# Replacements in a minibinder against alpha-ribazole phosphatase

The target is alpha-ribazole phosphatase from unclassified Candidatus Omnitrophota.

Target sequence: MQPYTRNGIGFFLFKMKQLVLIRHAETDYNLKAKYCGFSNPPLNSKGILQAKKLKSKLIRFNLKVDRVYSSDLKRALETAEIIFPNKHLELNSDFREMNFGIFEGLNYQEIMQKYPQIYIRWIDEPLNTTLPKGEGLMDLFRRVKRGLSKIFTQDKAETVAIVTHAGPIRIILCEILNYKLEHFWKIKQDISALNIINYPKNLAPVIVKVNDTFHLMLKDI

Starting binder: MSAVSSASREKLLKILGGVVDQIRQNGDYEATEEEARFMKSALVKQLRENPTEEGMEAMKALYRRMMRRVIDASEEEIDEAIEVLVALAREEE

In silico complex, binder last:
């Protein structure tokens, strides 16, 4: 049973025809391979360029967006402001990245050196591991599902964009694909990735694009 | 006396590079050889810290579950990587 179908048990009468999911552009934490959840760095100069390339791609696709939601974290908000400069942005903290707690600001080597047992357990049992001073995967799932459910049940817009982070996108795609949540590691979401899901009448959702970064290969920006 | 071939070490580093790629959650950059070697050293160290047969089997089971969750490798490839890690952990260092 898919919870986000037009005729599914969870969402019987929604108007959405298309959902657009965008991962924010690059920050210095990404460049330095550091975990970044609730930490709030801005886009770096390369990130600004990446967001501009994505904007150009959406114009070229003639992709018309009626409503824009964004994580309230700076990197997502700045990405959304660049891509949708003439749209009101609906900020929603439910779409923040996972709070990585003690991992925030550390790269994988620092984490493996300082917290090897916690890190391996987090990967082994992500549903049952809450990171010290942070969240677990189930906490992220619950708030992302809450934010998405409100959009489906309360927003009358037909094309909705959400500018967010890798974790929330992976969760949403797991729900749409009916994957077990503990396998969310296997859904790759690169910097400034574009994902598009269509909701045709009386049919299951159709994934049109997943992790699309072709705009980063364009030379005309 | 190392019985682990260069070919076996290379295959292990490819697997561990894949694991690092998936678990970093930090951007689009592929794992470096240095990052893969660091993962190898960390896992070998944990095996050496659990030298009983029970400890080694528990660590092997944990590593198998971890790799299965994050990479798209065959069970044979995962088992080979784990046996290379065990062999490295049993070498005199």

Every structure and outcome here comes from a predictive model, and binding has not been measured.

## Tryptophan in place of Arg24

Arg24, in the binder's first helix, only grazes the target's Ala33, Tyr35, Tyr108 and Tyr119. With tryptophan here, the variant is far less likely to bind than the starting design, by the model. No reliable complex emerges, perhaps because the rigid indole cannot fit where a flexible arginine does. The starting design remains the parent.

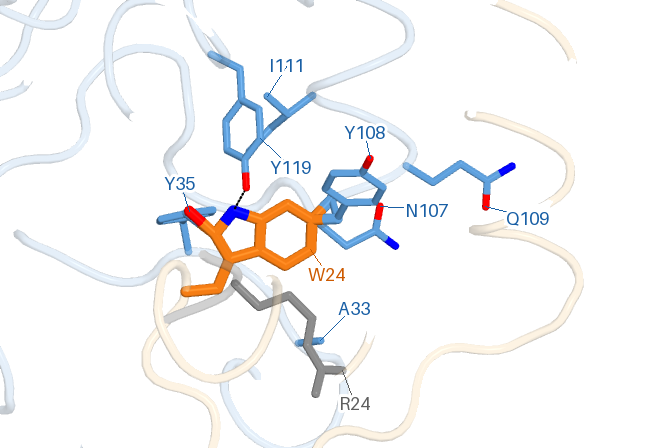
Tryptophan (orange) in place of the binder's Arg24 (gray), with target residues including Tyr35, Tyr108 and Tyr119 in blue. Only one of the repeated predictions is pictured each time, with dashes for its possible hydrogen bonds; a bond that most other predictions lack is treated as absent in the text.

## Methionine in place of Arg24, phenylalanine in place of Glu34

This variant changes Arg24 together with Glu34, a second-helix residue that brushes the target's Gln109. The model finds it much less likely to bind and cannot place it with confidence. Both replacements of Arg24 remove a positive charge, which may matter, although Phe34 could contribute here.

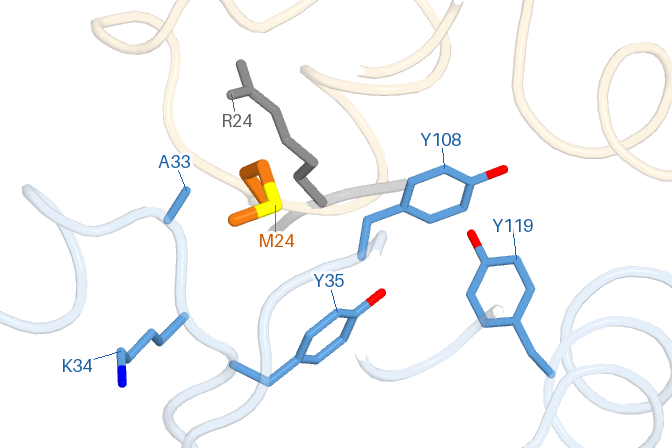
Methionine in place of Arg24, near the target's Tyr35, Tyr108 and Tyr119.

## Isoleucine in place of Gln22, glutamine in place of Asn26, alanine in place of Arg69

The binder's Gln22 skims target Trp185, and its Asn26 makes a backbone hydrogen bond to target Asn30. Arg69, in the third helix, hydrogen-bonds to the target backbone at Ile123, Asp124 and Glu182 and lies against Pro126 and Trp185. By the model, binding becomes far less likely, with no dependable pose. Truncating Arg69 is the obvious suspect, but the variant does not isolate it.

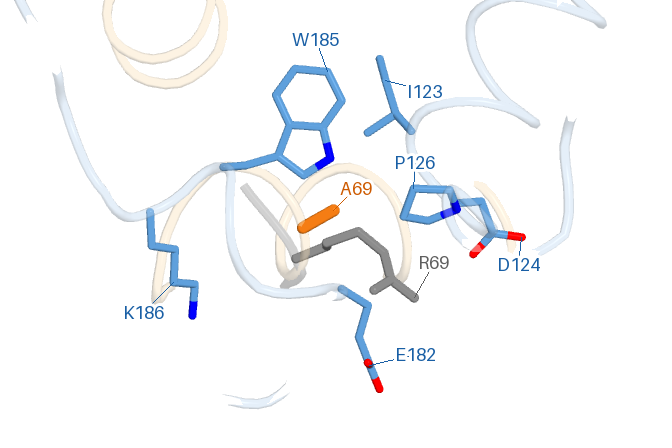
Alanine in place of Arg69, overlaid on the parent's pose beside target Ile123, Asp124, Glu182 and Trp185.

## Glutamine in place of Glu34, tyrosine in place of Ala36, methionine in place of Arg65

The binder's Glu34 and Ala36 lightly touch target Gln109 and Tyr108, respectively, while its third-helix Arg65 forms a salt bridge with target Asp124. This combination is far less likely to bind, by the model, and its placement is uncertain. Methionine cannot keep the salt bridge and tyrosine may crowd the interface, so either could be responsible.

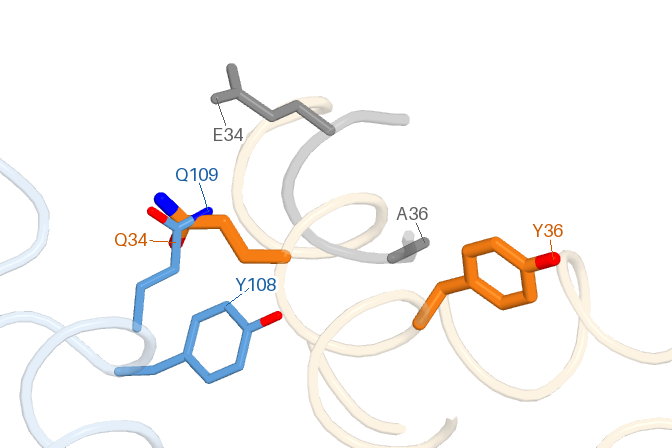
Tyrosine in place of Ala36 and glutamine in place of Glu34, overlaid on the parent's pose near target Tyr108 and Gln109.

## Asparagine in place of Tyr29

Tyr29, in the loop after the binder's first helix, hydrogen-bonds to target Glu26 and rests on target Leu31. The model rates the asparagine variant much less likely to bind and offers no convincing complex. The shorter side chain probably cannot reach the same partners.

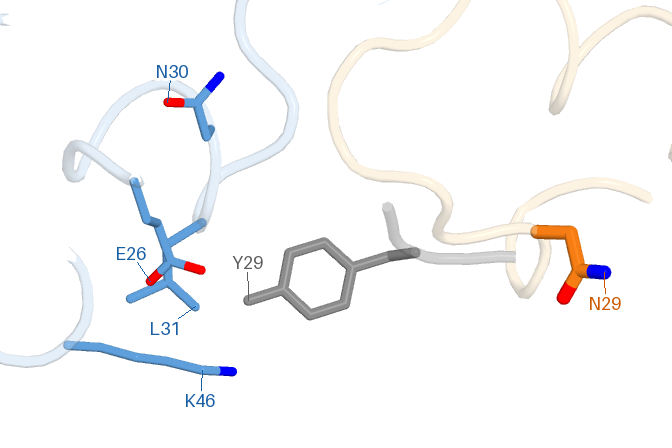
Asparagine in place of Tyr29, overlaid on the parent's pose near target Glu26 and Leu31.

## Tyrosine in place of Ala42

Ala42, in the binder's second helix, hardly reaches the target's Met112. Predicted binding is stronger with tyrosine, and this variant becomes the parent. The ring lies across target Met112, Pro116 and Ile120, and the binder's Phe38 now meets Met112 too. The likely gain is burial of a hydrophobic patch that alanine leaves uncovered.

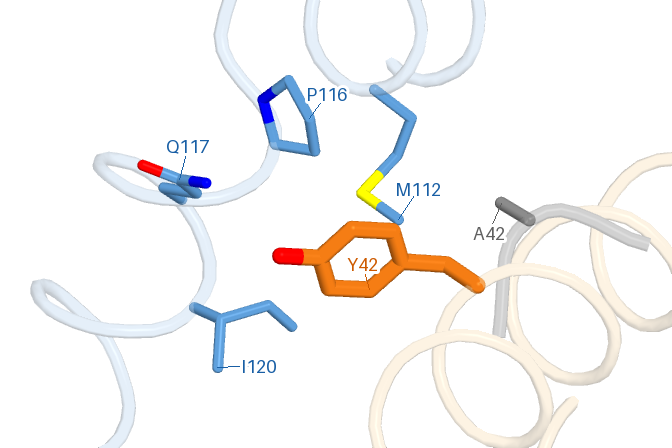
Tyrosine in place of Ala42, with target Met112, Pro116 and Ile120.

## Methionine in place of Val20, aspartate in place of Gln25, phenylalanine in place of Arg68

In the parent, first-helix Val20 rests on target Tyr108, loop residue Gln25 lies against target Tyr35 and Phe100, and Arg68 makes a backbone hydrogen bond to target Lys186. Predicted affinity is essentially unchanged, so the parent stays.

Met20 keeps the Tyr108 contact, and Phe68 keeps the backbone bond while reaching target His183. Asp25, however, sits near the like-charged target Glu97, and the binder's Glu35 loses its hold on Tyr108. Gains and losses may cancel.

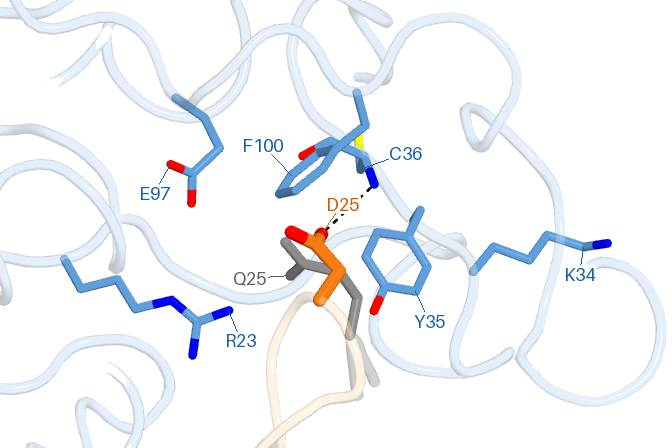
Aspartate in place of Gln25, with target Tyr35, Glu97 and Phe100.

## Isoleucine in place of Phe38, phenylalanine in place of Tyr42

These binder residues lie a helical turn apart, Phe38 against target Gln109, Met112 and Gln113, and Tyr42 on the hydrophobic patch. The variant is predicted to bind more tightly, and both replacements are carried forward. Ile38 contacts target Tyr108, Gln109 and Met112, while Phe42 keeps the patch and adds target Gln117. The pair may fit this helix more snugly, though neither can be credited alone.

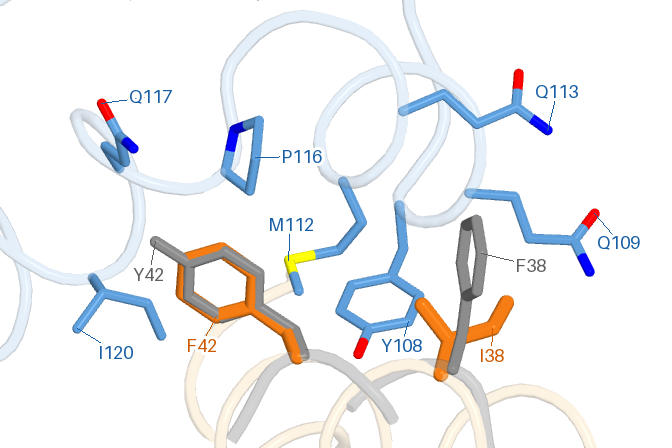
Isoleucine in place of Phe38 and phenylalanine in place of Tyr42, with target Tyr108, Met112, Gln117 and Ile120.

## Histidine in place of Gln22, asparagine in place of Met66

The binder's Gln22 grazes target Arg170, Trp185 and Lys186, and its third-helix Met66 leans on target Ile123. Binding is much less likely, by the model, which finds no trustworthy arrangement. A short polar amide is plausibly a poor partner for isoleucine, but His22 may share the blame.

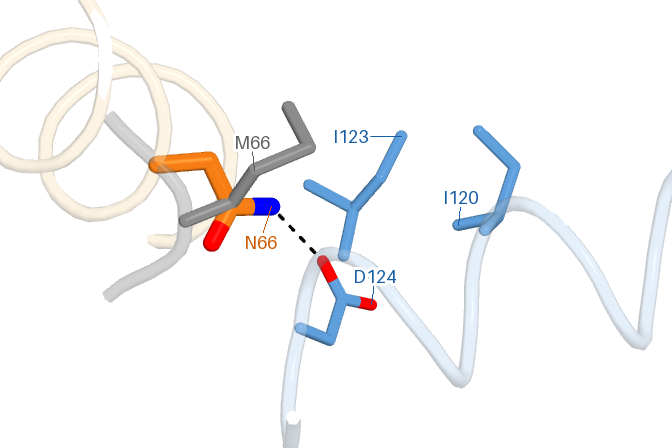
Asparagine in place of Met66, near target Ile120, Ile123 and Asp124.

## Serine in place of Val20, histidine in place of Arg69

The parent's Val20 touches target Tyr108, while its Arg69 bonds to the target backbone at Ile123 and Asp124 and lies along Pro126, Glu182, His183 and Trp185. Predicted affinity is lower. Ser20 still meets Tyr108, but His69 engages only Ile123, and backbone hydrogen bonds to target Tyr35 and Tyr108 disappear. Histidine seems to lack arginine's reach, although the smaller, polar serine could also cost something.

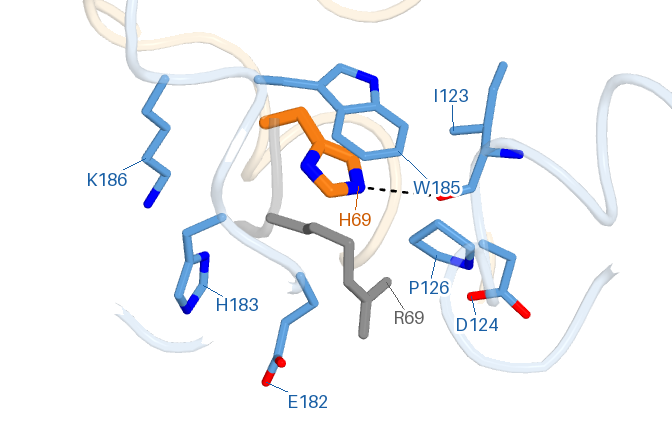
Histidine in place of Arg69, with target Ile123, Asp124, Pro126 and Trp185.

## Aspartate in place of Phe42, valine in place of Ile71

The binder's Phe42 covers the hydrophobic patch, and Ile71, in the loop after its third helix, brushes target Lys186. Predicted binding is far weaker. Val71 settles against Lys186, but Asp42 retains only target Met112, and nearby binder residues lose packing. Trading a ring for a charge on a nonpolar surface is the likeliest cause.

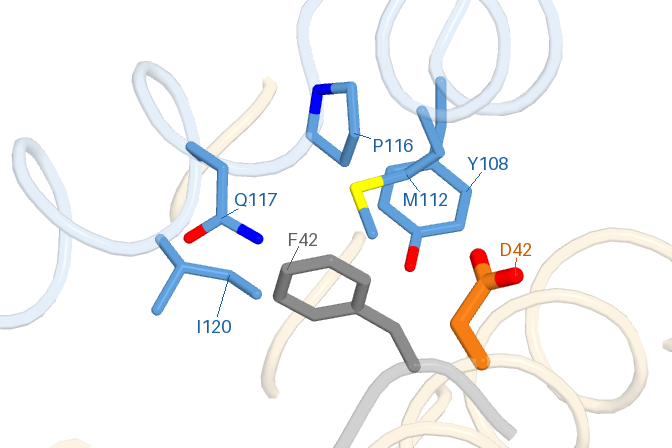
Aspartate in place of Phe42, with target Met112, Pro116 and Ile120.

## Valine in place of Ile23, leucine in place of Ile71

Ile23, in the binder's first helix, makes a backbone hydrogen bond to target Tyr35 and nestles among target Tyr119, Ile123 and Trp185. Ile71 has only its glancing contact with target Lys186. Predicted affinity is higher, making this the new parent.

Val23 keeps the same partners, and Leu71 gains a backbone hydrogen bond to Lys186. In the binder's loop, Gln25 now bonds to target Cys36 and Glu97, and Asn26 to target Asn30. The smaller valine may let that loop settle closer, but its effect is not separated from leucine's.

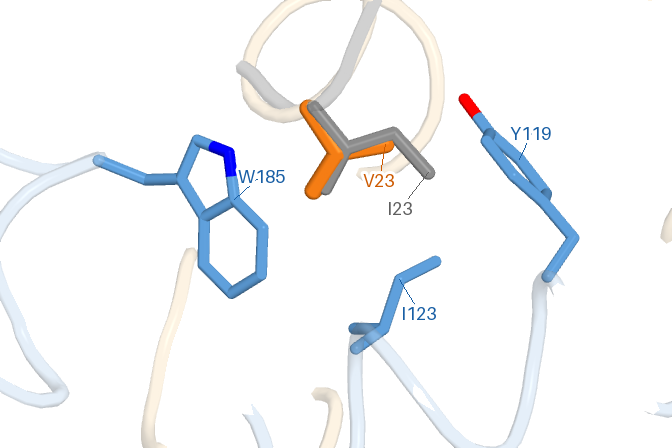
Valine in place of Ile23, with target Tyr119, Ile123 and Trp185.

## Leucine in place of Met39

Met39, in the binder's second helix, presses against target Tyr108 and makes a backbone hydrogen bond to it. The leucine variant is predicted to bind more weakly. The bond survives but the packing goes, and the binder's Met66 loses target Ile120. Branched leucine probably cannot follow the path of the flexible methionine.

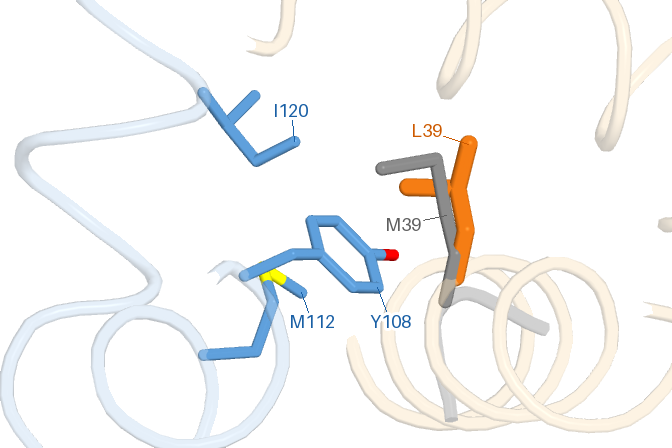
Leucine in place of Met39, with target Tyr108, Met112 and Ile120.

## Isoleucine in place of Val20, alanine in place of Gln22, serine in place of Asp28

In the parent, Val20 contacts target Tyr108, Gln22 skims target Arg170 and Trp185, and loop residue Asp28 lies near target Asp190. Predicted binding is stronger, and all these replacements are kept. Ile20 and Ala22 have their predecessors' partners, while Ser28 lightly touches target Lys188 and Asp190. Relief of charge repulsion, or extra bulk against Tyr108, may outweigh the loop's lost hydrogen bonds to target Glu97 and Asn30.

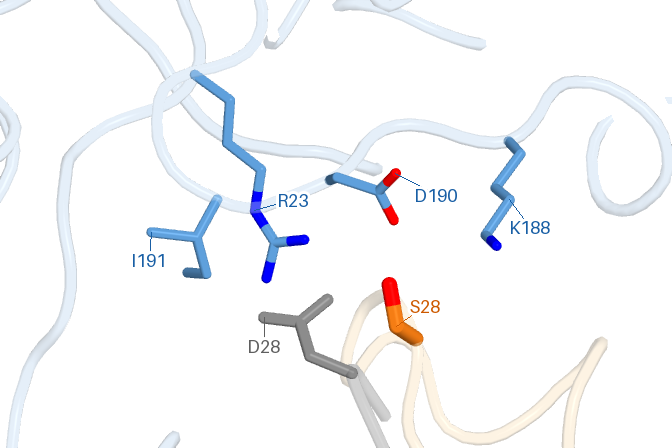
Serine in place of Asp28, with target Lys188 and Asp190.

## Proline in place of Tyr29, tyrosine in place of Phe42

In this parent, Tyr29 has no consistent target contact, and Phe42 covers target Met112, Pro116, Gln117 and Ile120. Predicted affinity is about the same, and the parent is retained. Pro29 grazes target Asn30, Leu31 and Ala33, Tyr42 gives up Gln117, and the binder's Asn26 gains hydrogen bonds to target Arg23, Arg170 and Gln189. Either ring apparently suits position 42, and Tyr29 seems replaceable in this setting.

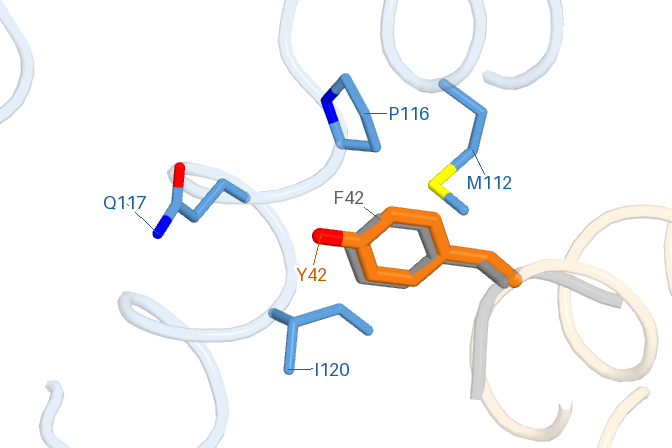
Tyrosine in place of Phe42, with target Met112, Pro116, Gln117 and Ile120.

## What this target wants from a binder

The best design carries Ile20, Ala22, Val23, Ser28, Ile38, Phe42 and Leu71. Its interface is modelled with confidence, and its predicted binding is far stronger than the starting design's.

Final binder: MSAVSSASREKLLKILGGVIDAVRQNGSYEATEEEARIMKSFLVKQLRENPTEEGMEAMKALYRRMMRRVLDASEEEIDEAIEVLVALAREEE

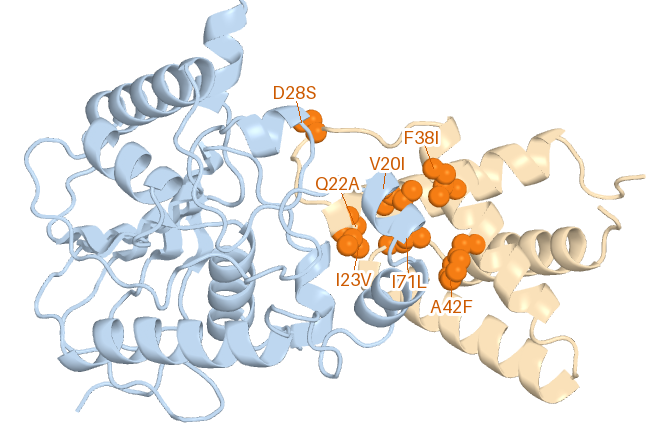
The final complex, with the target pale blue, the binder pale orange and side chains that differ from the start as orange spheres.

The predictions favor an aromatic ring at binder position 42, covering the target's Met112, Pro116 and Ile120. Aliphatic side chains carry much of the rest: Ile20 on target Tyr108, Ile38 on target Gln109 and Met112, Val23 among target Tyr119, Trp122, Ile123 and Trp185, and Met66 on target Ile120 and Ile123. At binder position 39, methionine is preferred to leucine.

They also favor keeping the binder's Arg65 for its salt bridge to target Asp124, and Arg69 for its reach to the target backbone, though both inferences rest on combined replacements. With the same caveat, they argue against a charge at binder position 42, a short polar residue at 66 and an acid facing target Asp190. Sparse contacts are no guarantee of tolerance: the binder's Arg24 hardly meets the target in the starting design, yet both variants that replace it are far less likely to bind, by the model.